# Designing a minibinder against FliN

The target is the flagellar motor switch protein FliN, from Hyphomicrobiales.

Target sequence: MGDGRNLDSILRIPVLIQVVLGSATMPVANLMKLGRGAIVPLDHRVGEPVDVTVNGRVVARGEIVVVEEDNSRFGVSLTEIVGPADAGQNG

Starting minibinder: MEFEIEQGGLRLEIRLRPEEGTVTIRAAAEAEPDPDDPNIVLFPDFQPESYDDKRNRVRVDLN

Predicted complex (target, then binder):
């Protein structure tokens, strides 16, 4: 006599939304040389879509936009939704 | 081997690649949906000096 209801829905797992800005690869020796405030260029070009993840899973892509008039606030304008069928297609 | 640090509203995921003698830094920002626009997610704690959107650069402080 099992109850089909799962209490996990009531307690809700926290949702972490992240935007992946890009990556940089460098020799370890160069990493050791980085001082305070070192500037690291990312491999993502300005204007290319960035990945939006939920709990580490890519769910969307979009373009970085400035939301505040003085460039103090950023966001992502979504341009593509990565559906569950695309991300989890498994027999 | 990978580990993660947080600075200036960024999460820096650092992965070592010993076979190549390299490291990869993946920069991500925490985001929240914009309640006024479902097509926008916002960066609530992003420091302006931590990210240069015109050049796609991040400020890293490992010390």
């Amino acid at each position: 006599m099992g109850d089909g209801r799962n209490l996990d829905s009531i307690l809700r797992i926290p949702v972490l939304i992240q935007v992946v800005l890009g990556s940089a690869t460098m020799p370890v020796a160069n990493l050791m040389k980085l001082g305070r405030g070192a500037i690291v260029p990312l491999d993502h070009r300005v204007g290319e879509p960035v990945d939006v993840t939920v709990n580490g899973r890519v769910v969307a892509r979009g373009e970085i936009v400035v939301v505040e008039e003085d460039n103090s606030r950023f966001g992502v304008s979504l341009t593509e939704i990565v559906g569950p069928a695309d991300a989890g297609q498994n027999g | 081997m990978e580990f993660e640090i947080e600075q200036g509203g960024l999460r820096l995921e650092i992965r070592l690649r010993p076979e190549e003698g390299t490291v990869t830094i993946r920069a991500a920002a925490e985001a929240e949906p914009d309640p006024d626009d479902p097509n926008i997610v916002l960066f609530p704690d992003f420091q302006p000096e931590s990210y240069d959107d015109k050049r796609n650069r991040v400020r890293v402080d490992l010390n």

All structures and binding effects here are computed rather than measured, so they may be mistaken.

## The binder's third strand and its neighbours

Trial 1. What does T22V + A29I, in the binder's third strand, do to the starting design, our first incumbent?

Prediction: The pair is expected to make little difference, so the incumbent stays. Binder V22 keeps threonine's contact with target M26 and adds T25, while binder I29 reaches target L21. Binder F43 loses its own contact with that leucine, which may offset the gain.

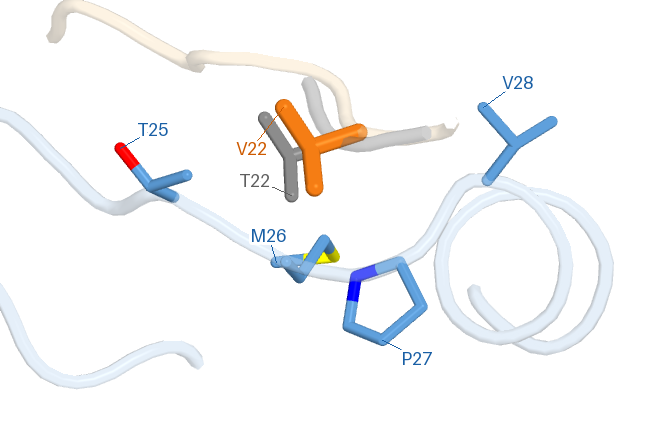
T22V beside target T25 and M26, with the old side chain gray, the new one orange and target residues blue. Throughout, dashed lines are the polar contacts of just the one model drawn; a bond that most other predictions lack is treated as absent in the text.

Trial 2. How does R11N + G21W, in the second and third strands, fare?

Prediction: No real change is expected. Binder position 11 only grazes target Q18 either way. Binder W21 keeps glycine's backbone hydrogen bond to target V28, but its ring finds nothing to grip.

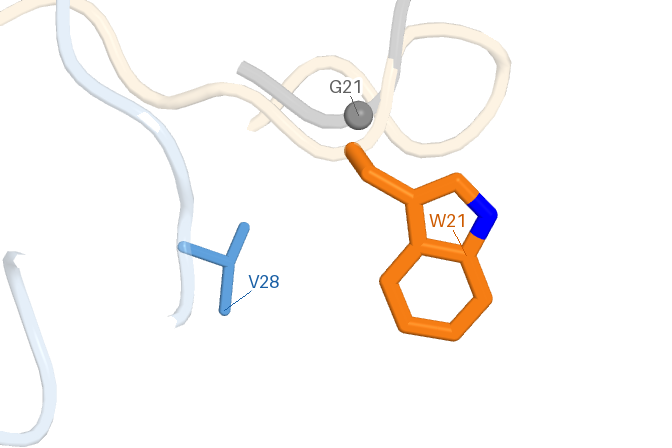
G21W near target V28.

Trial 3. What comes of Y51W in a loop + V58I in the fifth strand?

Prediction: This is expected to help, and both edits enter the incumbent. Binder W51 keeps tyrosine's contacts with target L21 and I64 and also reaches F74. Binder I58, like valine, bonds to the backbone of target V40 and rests against L42. The larger ring plausibly covers this hydrophobic patch better, though neither edit is tested alone.

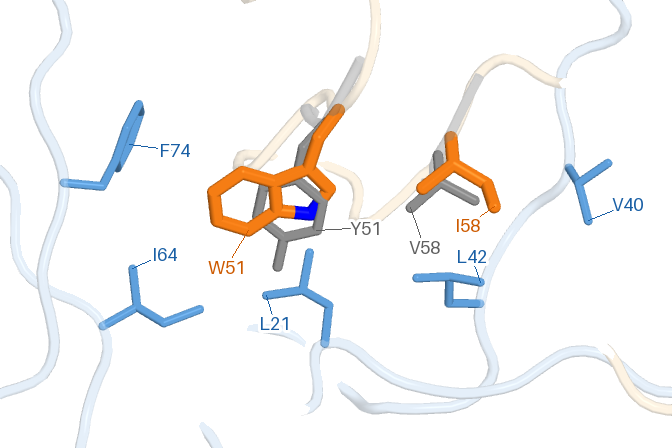
Y51W + V58I with target L21, V40, L42, I64 and F74.

Trial 4. Does R11K + A27E, in the second and third strands, alter the picture?

Prediction: It is expected to hurt badly. Binder K11 loses the contact that arginine now makes with target L16. Binder E27 keeps alanine's backbone bonds to target L21 and G22 but puts a carboxylate against target L42, where shedding water could be costly.

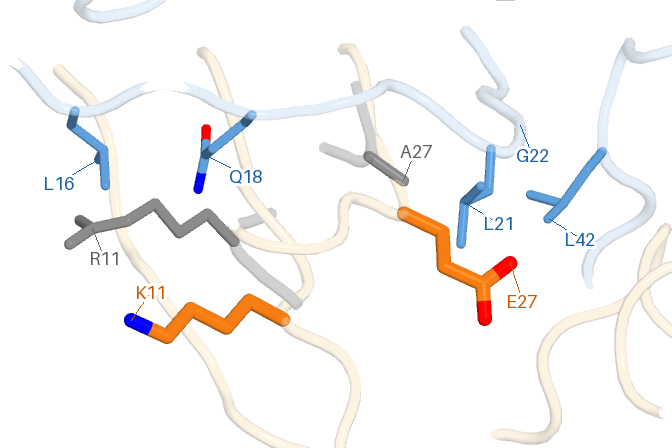
A27E + R11K with target L16, Q18, L21, G22 and L42.

Trial 5. What about A28V + E30D, both in the third strand?

Prediction: The expected effect is neutral, and neither is kept. Binder V28 lies against target Q18 as alanine does. The shorter binder D30 trades contact with target L16 for a hydrogen bond to Q18, apparently an even exchange.

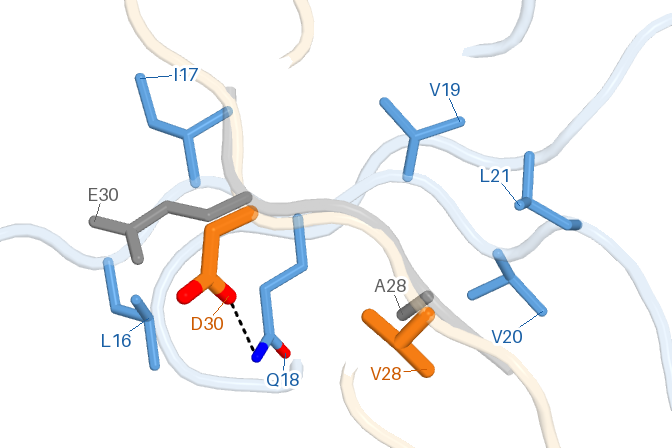
A28V + E30D along target L16 to L21.

Trial 6. Where does V23A in the third strand + F46L in a loop lead?

Prediction: The pair is expected to help and joins the incumbent. Binder A23 keeps its backbone bond to target M26 and its contact with L31, but no longer packs against M26. Binder L46 gives up phenylalanine's contact with target F74. Meanwhile binder I25 gains target L31, F43 gains target I64, and V60 shifts from target V40 to L34. Smaller side chains may let their neighbours settle, but the contacts leave the cause uncertain.

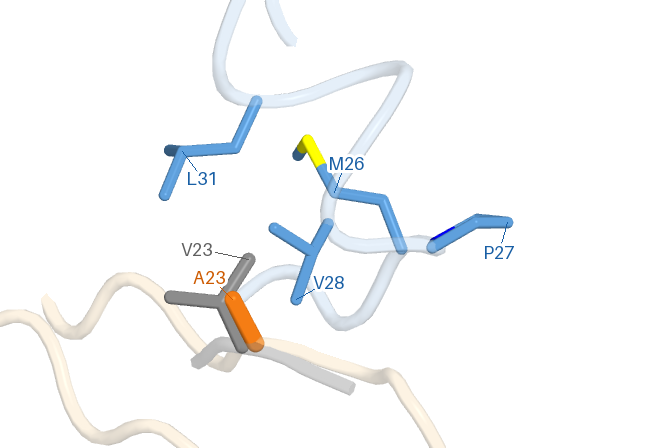
V23A beside target M26, V28 and L31.

Trial 7. How does the third strand respond to A27Y + E30F?

Prediction: These edits are expected to hurt greatly. Binder Y27 adds contact with target V40, and binder F30 with target Q18, but binder N56 loses its hydrogen bond to the backbone of target L21. That bond also goes with A27E, so position 27 may have little room, although both variants carry a second edit.

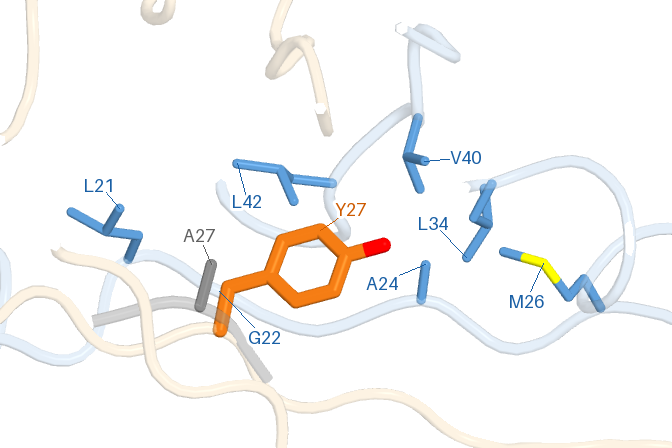
A27Y among target L21, G22, V40 and L42.

## Strand ends, loops and the binder's tail

Trial 8. What follows from A31N, late in the third strand, + D53M in a loop?

Prediction: The combination is expected to hurt severely. Binder N31 keeps alanine's hold on target I17, adds Q18 and V19, and hydrogen-bonds to the V19 backbone. Binder M53 adds target I64 to aspartate's contact with F74. These gains do not explain the result, though a polar amide may sit poorly among hydrophobic side chains.

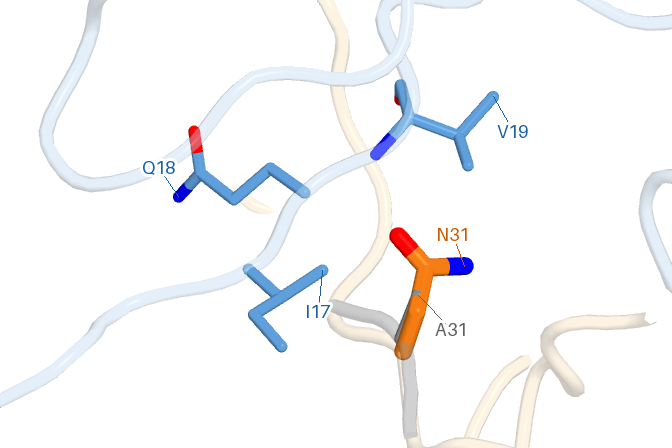
A31N with target I17, Q18 and V19.

Trial 9. What happens with I14L in the second strand + D53E?

Prediction: Binding is expected to stay about level. Binder L14 turns a glancing contact with target L31 into a firmer one. Binder E53 touches target I64 and F74, as methionine does, so that extra reach alone is unlikely to explain the previous result.

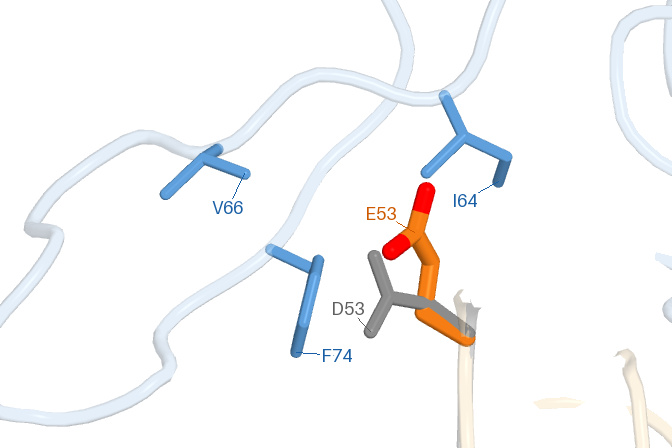
D53E near target I64, V66 and F74.

Trial 10. How does T24I in the third strand + L62I in the tail compare?

Prediction: It is expected neither to help nor to hurt. Binder I24 lacks threonine's hydroxyl and loses the hydrogen bond to target T25. Binder I62 loses a backbone bond to target L34 but now leans on L31 as well as L34, perhaps compensating.

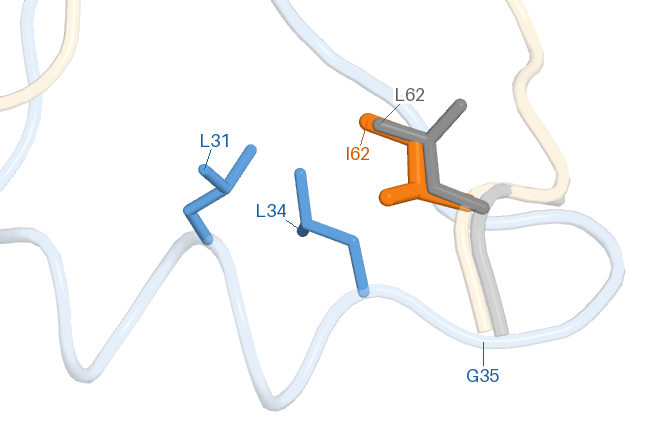
L62I with target L31, L34 and G35.

Trial 11. What is the effect of A29D + I40L, in the third and fourth strands?

Prediction: Expect it to hurt considerably. Binder D29 keeps the backbone bond to target V19 but brings a charge near hydrophobic V19 and L21. Binder L40 loses most of isoleucine's contact with target S77, and neighbouring binder N39 loosens its hold on target L78. Either a buried charge or a disturbed fourth strand could be responsible.

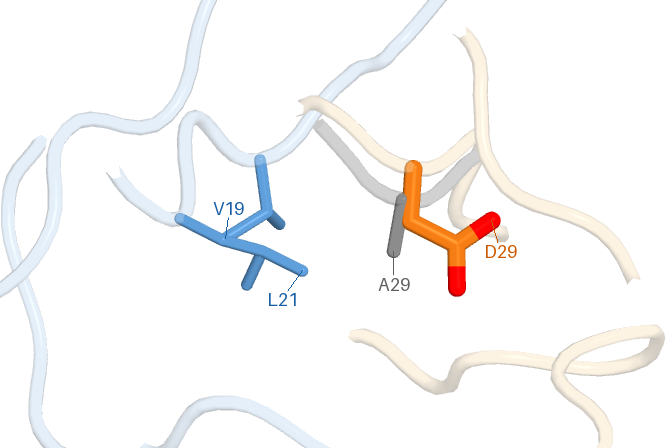
A29D beside target V19 and L21.

Trial 12. What does R11H in the second strand + N63W at the binder's tip bring?

Prediction: Little change is expected, and the incumbent stands. Binder H11 keeps target Q18 but loses L16. Where asparagine only brushes the target, binder W63 packs against target L31, M32 and G35 and hydrogen-bonds to the L31 backbone. Contacts at a chain end may be too mobile to count for much.

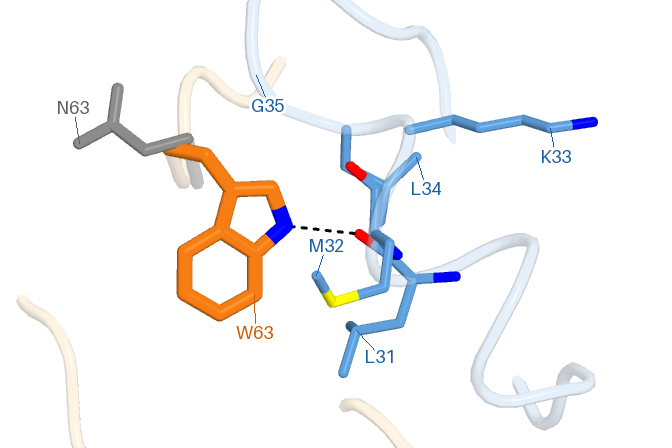
N63W with target L31, M32 and G35.

## Around the target strand from I17 to L21

Trial 13. How does E4L + A29F, in the first and third strands, turn out?

Prediction: This pair is expected to hurt. Binder E4 hardly reaches target Q18, and leucine makes no lasting contact. Binder F29 keeps the backbone bond to target V19 and reaches L21. Isoleucine does the same without an expected penalty in trial 1, so the ring may be too bulky.

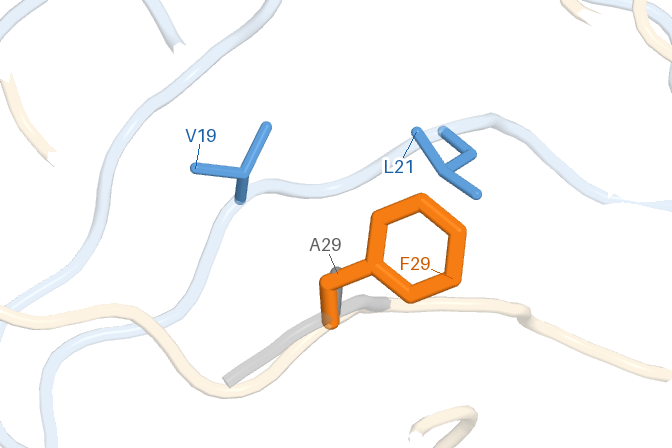
A29F next to target V19 and L21.

Trial 14. What results from A31R in the third strand + N39T in a loop?

Prediction: The edits are expected to hurt. Binder R31 keeps the backbone bond to target I17 but loses alanine's packing there. Binder T39 retains only backbone pairing with target L78, losing asparagine's packing and side-chain hydrogen bond. Binder F43 also slips from target I64 and F74, suggesting that the disturbance spreads.

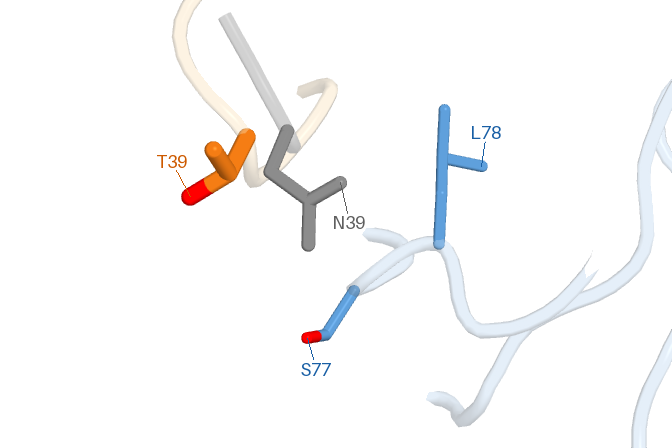
N39T beside target S77 and L78.

Trial 15. What about I14F + A29Y, in the second and third strands?

Prediction: It is expected to hurt sharply. Binder F14 gains contact with target L31, and binder Y29 with target L21. However, binder I25 loses target L31, A31 loses its packing on target I17, and F43 loses target I64. The rings may crowd out existing contacts, consistent with A29F.

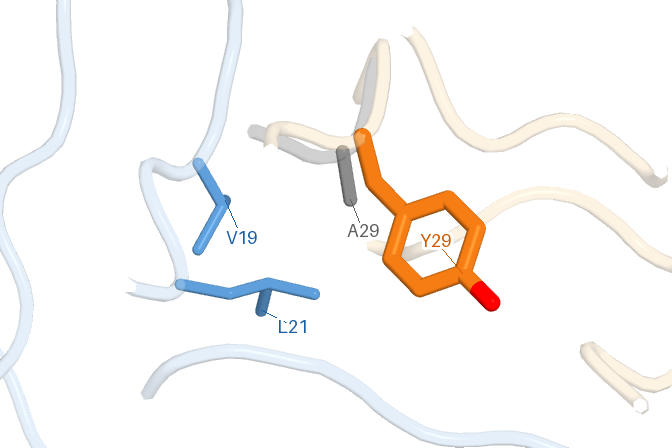
A29Y against target V19 and L21.

## The patches around target F74, L42 and L31

Trial 16. How do the loop edits F43K + D53N fare?

Prediction: They are expected to hurt. Binder F43 nestles among target V19, I64, F74, G75 and V76, whereas lysine has no stable contact. The fourth strand appears to slip, with binder L42 taking over the backbone bond to target F74. Binder N53 still touches F74, so the lost hydrophobic ring is the likelier cause.

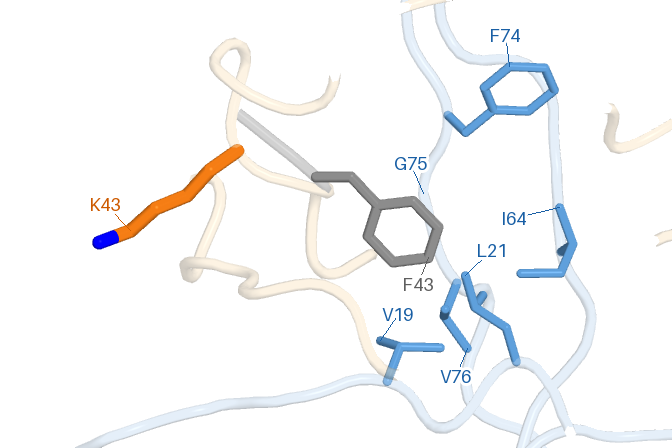
F43K with target V19, I64 and F74 to V76.

Trial 17. What does I25F in the third strand + N56F in a loop do?

Prediction: This is expected to hurt a great deal. Binder F25 adds target L34 to isoleucine's contacts with M26 and L31, while binder V60 and L62 lose contacts with L34. Binder F56 spreads over target L21, L42, H44, V46, V50 and I64, but cannot make asparagine's side-chain hydrogen bonds to the backbone of target L21 and H44. Broader packing may not repay those losses.

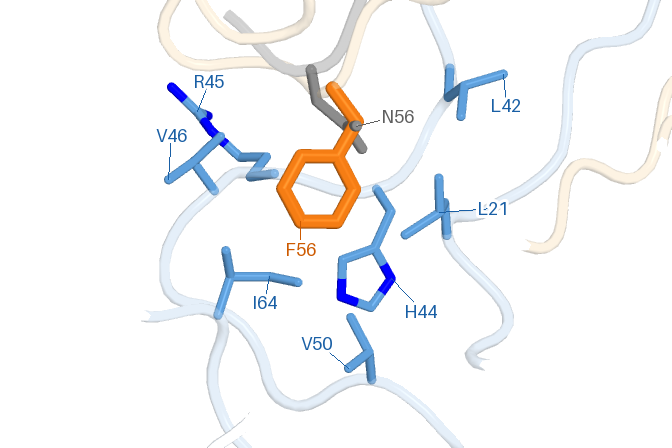
N56F among target L21, L42, H44, V46, V50 and I64.

Trial 18. How does the third strand take T24W + I25Y?

Prediction: The pair is expected to hurt heavily, though the variant cannot be placed reliably on the target. In the incumbent, binder T24 hydrogen-bonds to target T25, and binder I25 packs against target M26 and L31. The new contacts are unknown, but crowding by a ring at position 25 would fit both this trial and I25F.

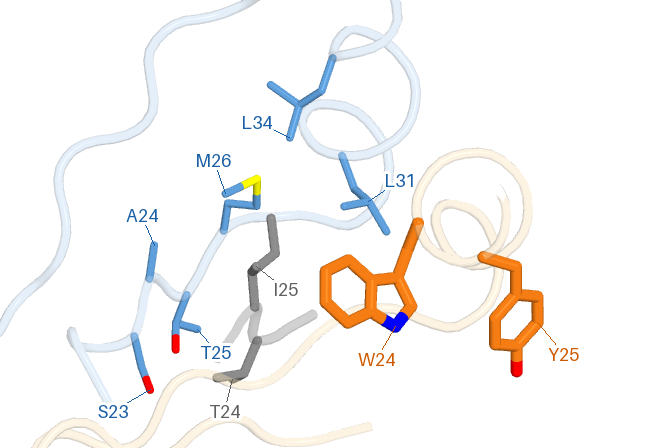
I25Y + T24W laid onto the incumbent's pose, near target A24, T25, M26, L31 and L34.

Trial 19. What comes of A31K in the third strand + F43Y in a loop?

Prediction: These changes are expected to hurt markedly. Binder K31 keeps alanine's contacts with target I17, but binder P33 loses its own. Binder Y43 stays against target V19, G75 and V76 while losing packing with I64 and F74. Its hydroxyl may suit this hydrophobic site poorly, and the larger, polar residue at position 31 could also contribute.

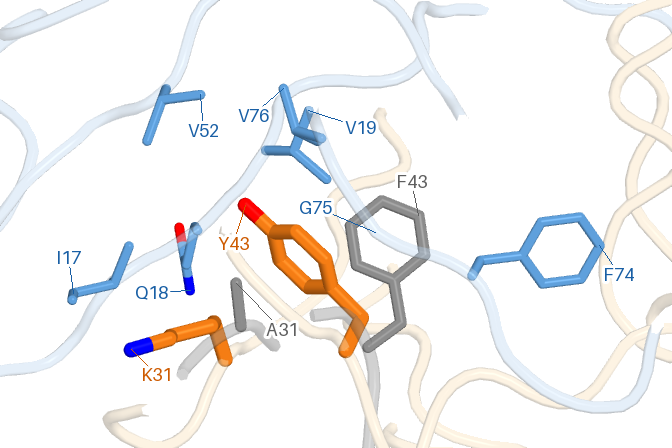
F43Y + A31K with target I17, V19, F74, G75 and V76.

## The whole interface

The best design is the incumbent from trial 6, carrying V23A + F46L + Y51W + V58I. It is predicted to bind far better than the start, with a confidently modelled interface.

Final sequence: MEFEIEQGGLRLEIRLRPEEGTATIRAAAEAEPDPDDPNIVLFPDLQPESWDDKRNRIRVDLN

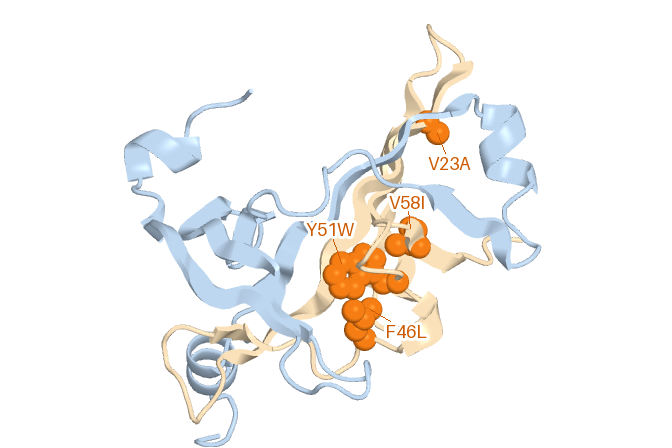
The final complex, with the target pale blue, the binder pale orange and side chains that differ from the start as orange spheres.

The predictions favor a binder that pairs with the target's backbone along several strands. Binder residues 21 to 31 follow target V28 back to I17, binder 39 to 43 follow target L78 to F74, and binder 56 to 62 follow target L42 to L34.

Because edits come in pairs, preferences at single positions are inferences. In the binder's third strand, the predictions favor alanine at 23, 27, 29 and 31, with isoleucine tolerated at 29 and preferred to a ring at 25. The hydrophobic patch of target V19, L21, I64 and F74 appears best served by binder F43 and W51, accompanied by the smaller L46, while binder I58 covers target V40 and L42. Asparagines at binder 39 and 56 supply hydrogen bonds to the target backbone that seem worth keeping.

The predictions disfavor aromatic rings at binder 25, 27 and 29, acids at 27 and 29, larger polar residues at 31, and a charge or hydroxyl at 43. Extra contacts alone, especially at the tail or at a neighbour's expense, are no assurance of better predicted binding.